Interviewer: How does a small protein grip a stretch of β-strands where greasy side chains mix with polar groups that need hydrogen-bond partners? That is the problem a DUF306 domain-containing protein from Flavobacterium poses for a 63-residue minibinder.

The target: MKNFSLVTALIFMTFTSCTTTKNTTNSANSLQGEWVLTFISGPRIAFQGLYPDAKPTINFDLAGKKVFGNNSCNNYTGALQVEGNKISFKDSKMAVTMMACQGNGDSVYMNMLEKIATYTISEDGKVLTFEGEGVALMRFEKK

The starting binder: QPPPYYDLDKVNTTSVDEDELIEDVIKDARKRFKNPTITVYKKDGSTYIVIKDGGYIIIIKII

In silico complex, binder last:
Amino acid sequence: MKNFSLVTALIFMTFTSCTTTKNTTNSANSLQGEWVLTFISGPRIAFQGLYPDAKPTINFDLAGKKVFGNNSCNNYTGALQVEGNKISFKDSKMAVTMMACQGNGDSVYMNMLEKIATYTISEDGKVLTFEGEGVALMRFEKK
Amino acid sequence: QPPPYYDLDKVNTTSVDEDELIEDVIKDARKRFKNPTITVYKKDGSTYIVIKDGGYIIIIKII
Repeated sequence: MKNFSLVTALIFMTFTSCTTTKNTTNSANSLQGEWVLTFISGPRIAFQGLYPDAKPTINFDLAGKKVFGNNSCNNYTGALQVEGNKISFKDSKMAVTMMACQGNGDSVYMNMLEKIATYTISEDGKVLTFEGEGVALMRFEKK
Repeated sequence: QPPPYYDLDKVNTTSVDEDELIEDVIKDARKRFKNPTITVYKKDGSTYIVIKDGGYIIIIKII
């Protein structure tokens, strides 16, 4: 066996094993399902002050290419804009219900979504982080 | 019994275009409400969809 053939066979075998590792960390398939907000960047109000009753949620339907959820008060839906670790909410329109809300946690949530550019998912698949301009802006836990 | 809620998670949309999203919301509302009156208007650069059926009013904003 030539040295190239041995290296090629080892690389081929490791590709079948390594595919799982590469796709688990930032795979779009890892986005699928429901996530509950646990952190949102903001200068003045603690998370519990923004969301004393209901926490915002985000749901990904990868097959339907849509995103939907609740912003603590109202529900929303729109087209999913994701490629690799890039995600955008500002480049597509969303439909949002307009029930009366207490406080401004709903507006803080929807406004922050517009600032998101990338996402990462923890190795265990339980923590979703949204980033904008190199800073973690939102964090969710898998429901 | 509390008033019915309009659940947007059932709206079937893949469109990034506002007019197509409005059309998808209206299409879904006509499936789920018995006799809806649907009005679309614009205010302050935002589009609103108002769904009236019986005594219920649902307002949806496009952002």

Designer: Every structure and binding effect here comes from prediction, with no laboratory measurement behind it. Initially, the binder's third strand pairs with the backbone of target M94, V96 and M98, its helix touches K93 to A95, and its N-terminal loop reaches K66, F68 and N75. Residues we number above 63 always belong to the target, the rest to the binder.

Interviewer: What does L8F do in that loop?

Designer: It ties with the baseline, our best design so far, in silico. L8 lies against target N75 to T77 and A95 to T97. Phenylalanine keeps all but V96 and moves its backbone hydrogen bond from N75 to K66, while E18 loses its salt bridge to K93. The patch apparently accommodates a nonpolar ring.

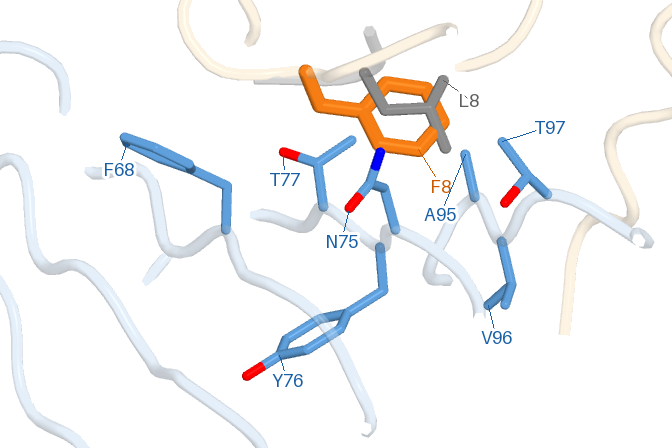
L8F near target N75 to T77 and A95 to T97, with the old side chain gray, the new one orange and the target blue. Each close-up shows one of several predicted models, with close polar atoms joined by dashes; the text goes by what most predictions agree on, which may be fewer bonds.

Interviewer: And V11N, further along the loop?

Designer: That mutant underperforms in silico. V11 makes a backbone hydrogen bond to target K66, whereas asparagine only grazes it. The L8 contact with A95 and the E18 salt bridge also disappear, so valine may help position the loop.

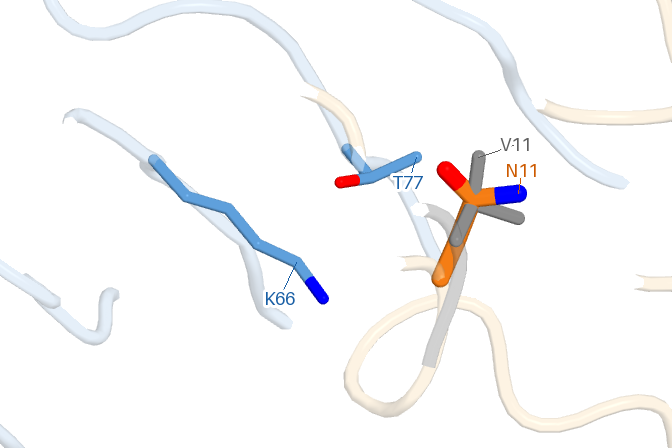
V11N beside target K66 and T77.

Interviewer: What about S15T+V16I+E18Y?

Designer: It underperforms badly in silico. Loop position 15 still just brushes target A79, and position 16 trades S92 for A79. In the helix, tyrosine touches K93 but cannot replace glutamate's salt bridge. L21 also loses A95, and I62 loses K93. No single change can be blamed.

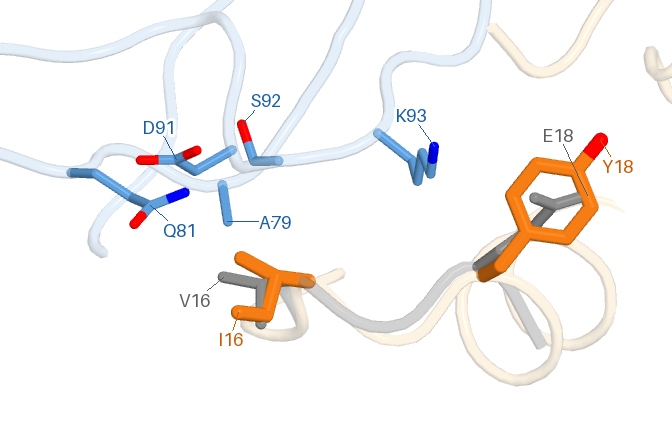
V16I and E18Y with target A79, Q81, S92 and K93.

Interviewer: How does Y5R+L8I+V16F fare?

Designer: In silico, it underperforms the baseline. Arginine gives up tyrosine's contact with target M99, and isoleucine loses V96 and the backbone bond to N75. F16 adds A79 and L80, which seemingly fails to compensate.

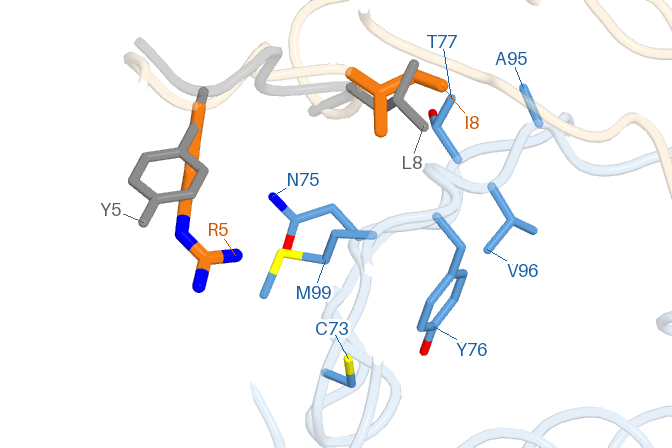
L8I and Y5R with target N75, Y76, T77 and M99.

Interviewer: And T13V+V16S+K42E?

Designer: This mutant outperforms in silico and becomes the baseline. In the loop, T13 hardly touches the target, but valine settles against T77, G78 and A79, plausibly because a methyl suits that surface better than a hydroxyl. S16 keeps S92, leaves Q81 and forms a backbone bond with K93. Position 42, in the first strand, has no lasting contact either way. The credit belongs to the set.

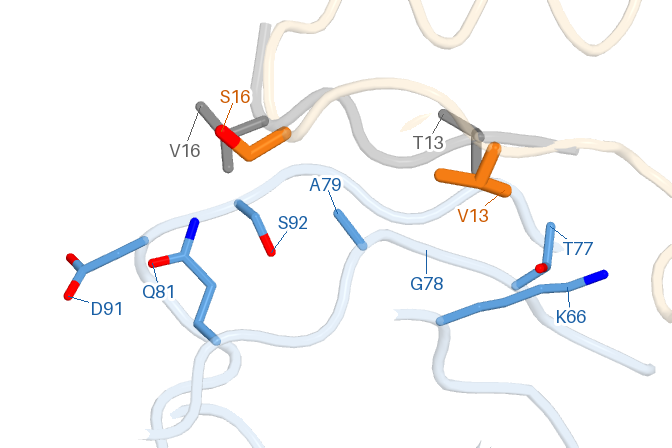
V16S and T13V with target T77, G78, A79 and S92.

Interviewer: What does L8Y do on that background?

Designer: It underperforms heavily in silico. Tyrosine loses leucine's whole patch and the binder shifts. D9 and V11 let go of target K66, and D9 of F68, while D17 finds S92 and K93, and L21 finds T77. Since phenylalanine was tolerated earlier, the hydroxyl is the likely difficulty, being costly to bury without a partner.

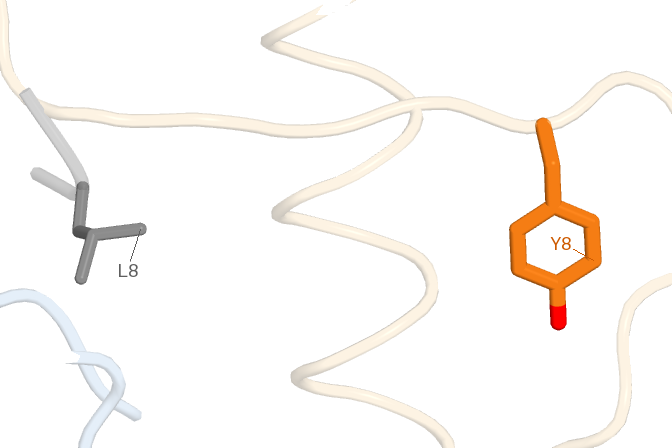
L8Y with the old binder laid onto the new pose, where no target residue is near enough to draw.

Interviewer: And L8F on the current baseline?

Designer: It comes out level in silico. Again it drops V96 and swaps the N75 backbone bond for one to K66. That strengthens the inference that tyrosine's hydroxyl matters more than its ring.

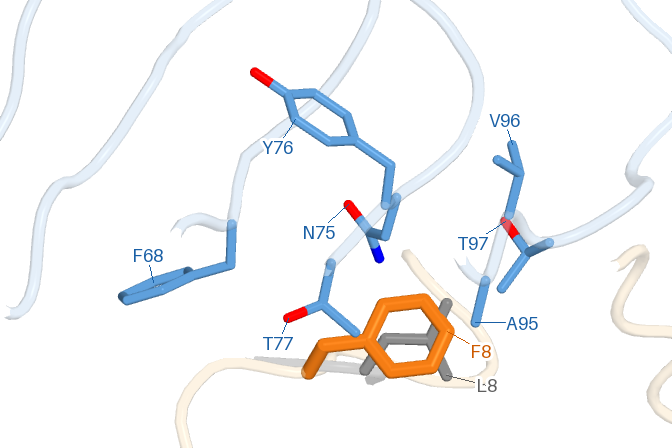
L8F with target F68, N75 to T77 and A95 to T97.

Interviewer: What about K61I, in the third strand?

Designer: In silico, it matches the baseline. The backbone bond to target V96 and the M98 contact persist. Isoleucine adds packing on V96, V13 reaches K66 and Y48 reaches M98, but I63 loses M94. Lysine's charge appears dispensable.

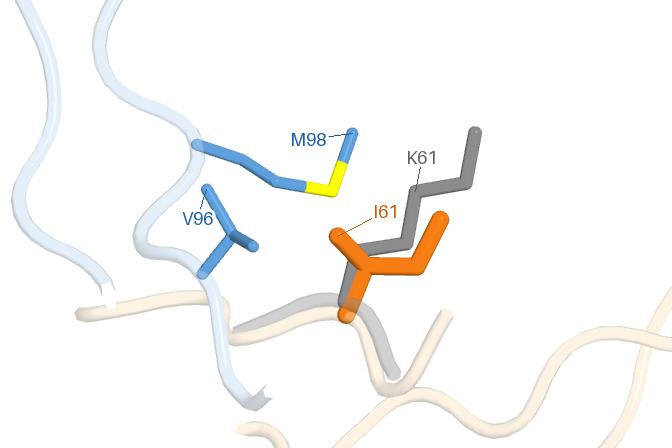
K61I beside target V96 and M98.

Interviewer: And D9Q+V11I+K61L?

Designer: It underperforms by a wide margin in silico. Q9 and I11 retain their backbone bonds to target K66, Q9 still touches F68, and I11 adds T77. L61 keeps V96 and M98. The contacts don't explain the drop.

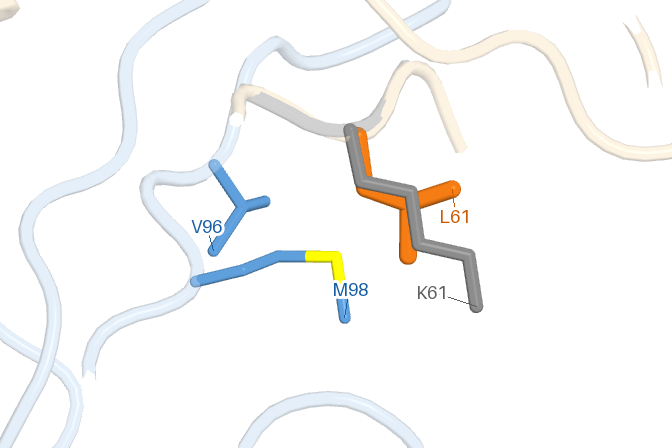
K61L beside target V96 and M98.

Interviewer: What happens with E18D+L21K+K61Y?

Designer: The mutant underperforms severely in silico, and its placement is too uncertain to read contacts from. In the baseline, helix residue E18 touches target K93, L21 covers K93 to A95, and K61 pairs with V96. Putting a charge in leucine's place could be costly, but that change isn't isolated.

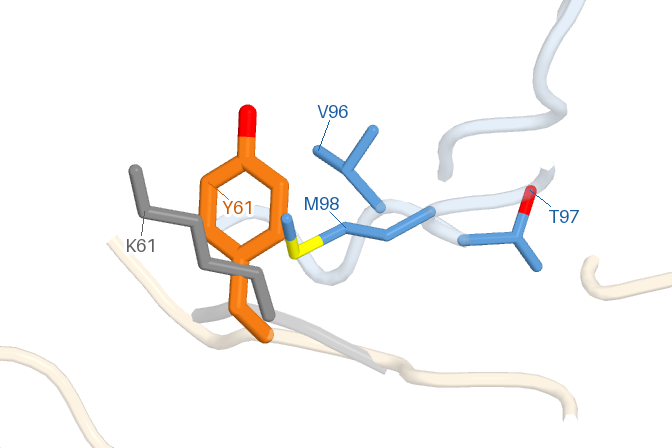
K61Y with target V96, T97 and M98.

Interviewer: Back in the loop, what does D7T do?

Designer: It holds even in silico. Threonine rests on target N75, which aspartate only skims. V11 gains T77, V13 gains K66 and I60 gains T97, but L8 loses its backbone bond to N75. These shifts may cancel.

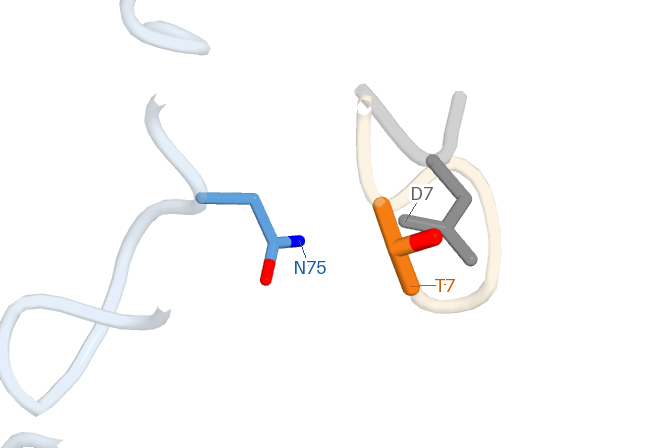
D7T beside target N75.

Interviewer: And L8F+K31R+I60V?

Designer: Together they underperform in silico. F8 covers leucine's full patch, with its backbone bond moved to K66. Helix position 31 stays off the target, and strand residue V60 still touches A95. L8F alone is neutral, which points to the other changes or their combination, though the contacts show no clear cause.

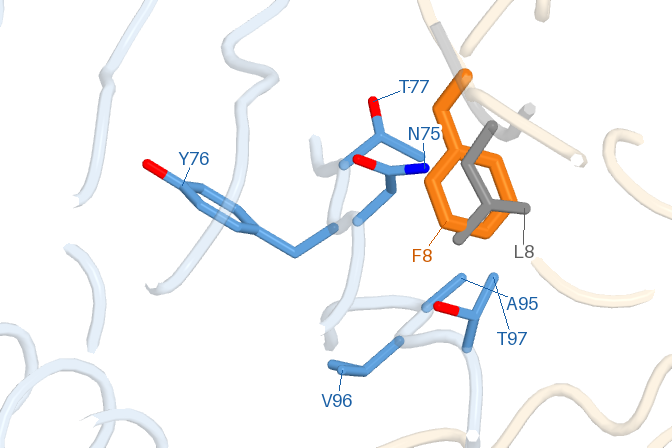
L8F with target N75 to T77 and A95 to T97.

Interviewer: What about I59A, in the third strand?

Designer: The mutant is on a par with the baseline in silico. Alanine keeps both the backbone bond and the contact with target M98, which Y48 now touches too. Isoleucine's bulk seems unnecessary for the pairing.

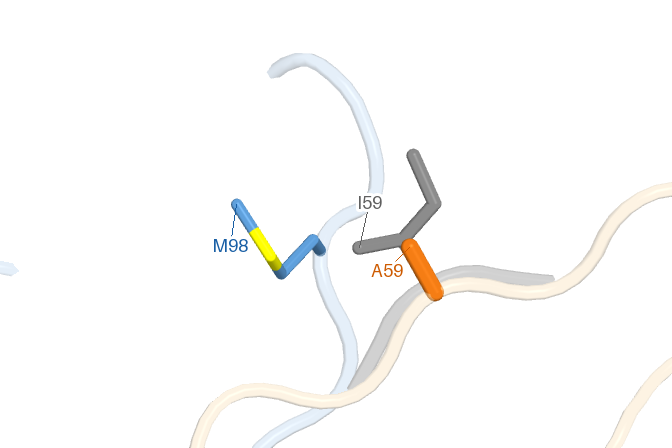
I59A beside target M98.

Interviewer: And L8G?

Designer: It underperforms sharply in silico. Glycine leaves the patch and the binder moves, with D9 and V11 losing target K66 and D9 losing F68. D24 forms a salt bridge to K66, L21 reaches T77 and Y48 reaches M98, without rescuing it. A nonpolar side chain here probably anchors the whole loop.

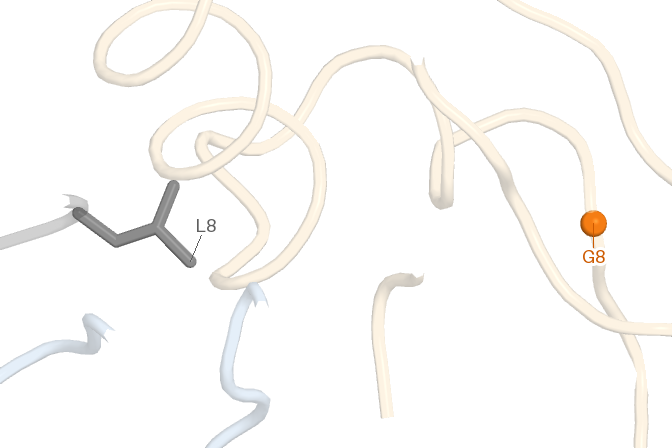
L8G with the old binder laid onto the new pose, where no target residue is near enough to draw.

Interviewer: What does D9S do next door?

Designer: It outperforms the baseline in silico and is carried forward. Serine keeps aspartate's backbone bond to target K66 and its contact with F68, so the contacts alone don't explain the gain. A small, neutral side chain may be easier to seat against that aromatic ring.

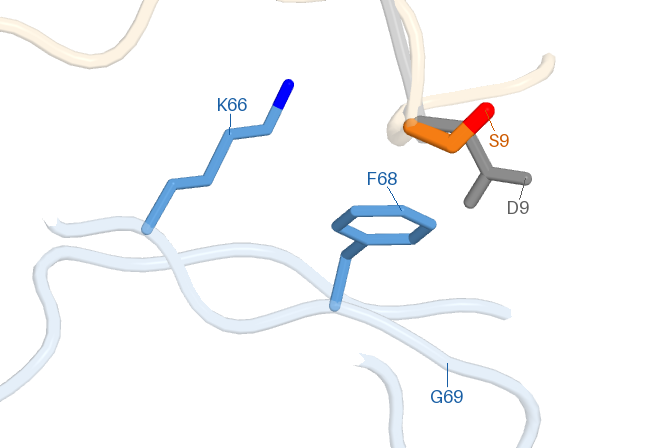
D9S with target K66, F68 and G69.

Interviewer: And I63V, at the end of the third strand?

Designer: Performance in silico is essentially unchanged. The shorter valine loses target M110 but keeps V96 and both the packing and backbone bond with M94. Y5 gains a hydrogen bond to N75. Reaching M110 looks optional.

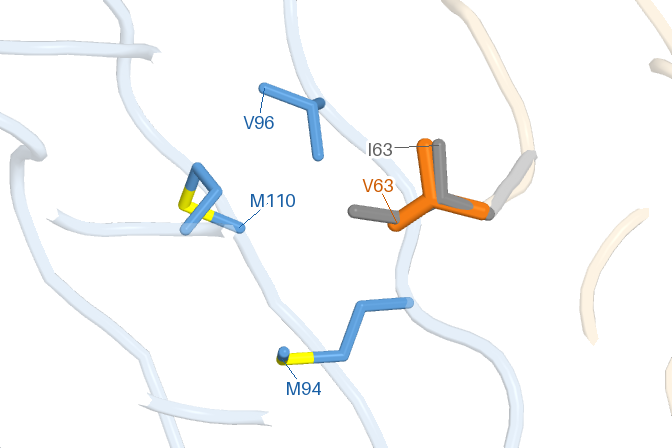
I63V with target M94, V96 and M110.

Interviewer: How about L8V+K10E+I59T?

Designer: That combination underperforms in silico. V8 loses target V96 and the backbone bond to N75. Y6 loses its N75 bond too, though D7 gains one. Loop position 10 still only grazes K66, and T59 retains M98. A loosened loop is plausible, but the changes aren't separated.

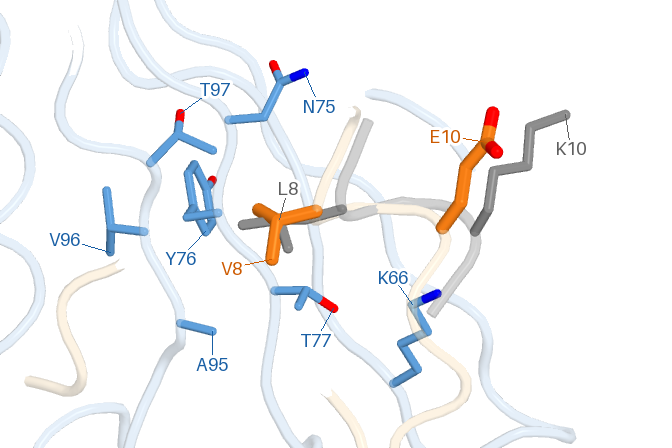
L8V and K10E with target K66, N75, T77 and V96.

Interviewer: And L8F+I59F+I63V?

Designer: In silico, it underperforms by a long way. F8 covers the patch but bonds to neither N75 nor K66. F59 keeps target M98, joined by Y48, while V63 holds M94 but loses V96 and M110. L8F and I63V are each neutral alone, so either I59F or the combination is probably responsible.

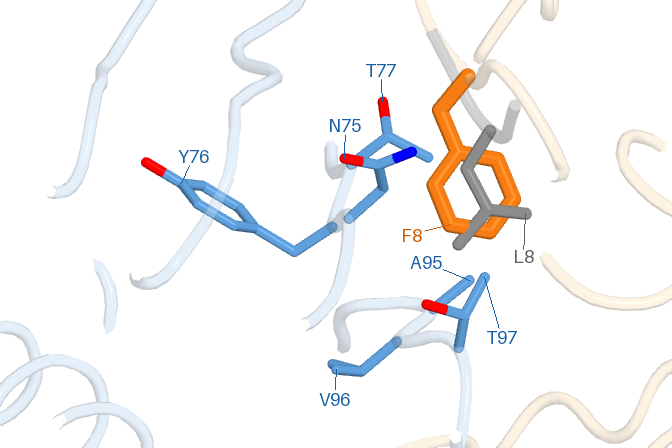
L8F with target N75 to T77 and A95 to T97.

Interviewer: Which design is best overall?

Designer: The one carrying D9S+T13V+V16S+K42E, which outperforms the start in silico and has a confidently predicted interface.

Its sequence: QPPPYYDLSKVNVTSSDEDELIEDVIKDARKRFKNPTITVYEKDGSTYIVIKDGGYIIIIKII

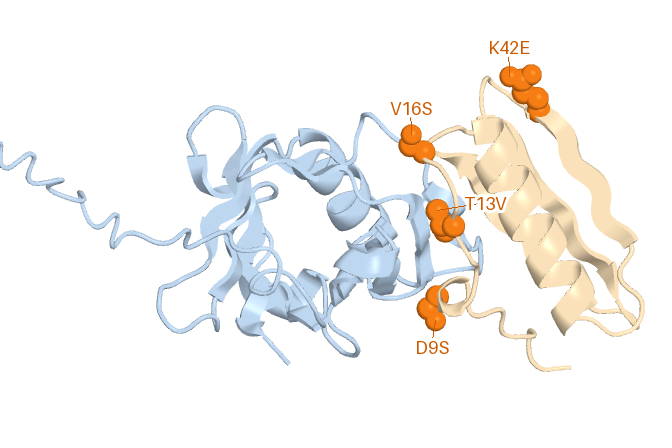
The final complex, with the target pale blue, the binder pale orange and side chains that differ from the start as orange spheres.

Interviewer: So what does this target want from a binder?

Designer: The predictions favor a paired strand and an anchored loop. Binder positions 59, 61 and 63 bond through their backbones to target M98, V96 and M94, and individually tolerate alanine, isoleucine and valine, respectively. Position 8 needs leucine or phenylalanine against N75 to T77 and A95 to T97. Nearby, the predictions favor serine at 9 beside F68 and valine at 11, both with backbone bonds to K66. Valine at 13 and serine at 16 are supported only as part of a set. E18 and L21 are worth keeping against K93 to A95, though neither is changed alone.

Avoid glycine or tyrosine at 8 and asparagine at 11, and be wary of isoleucine or valine at 8, which appear only in underperforming combinations. Extra contacts alone are no guide, since several mutants gain them without any improvement in predicted binding.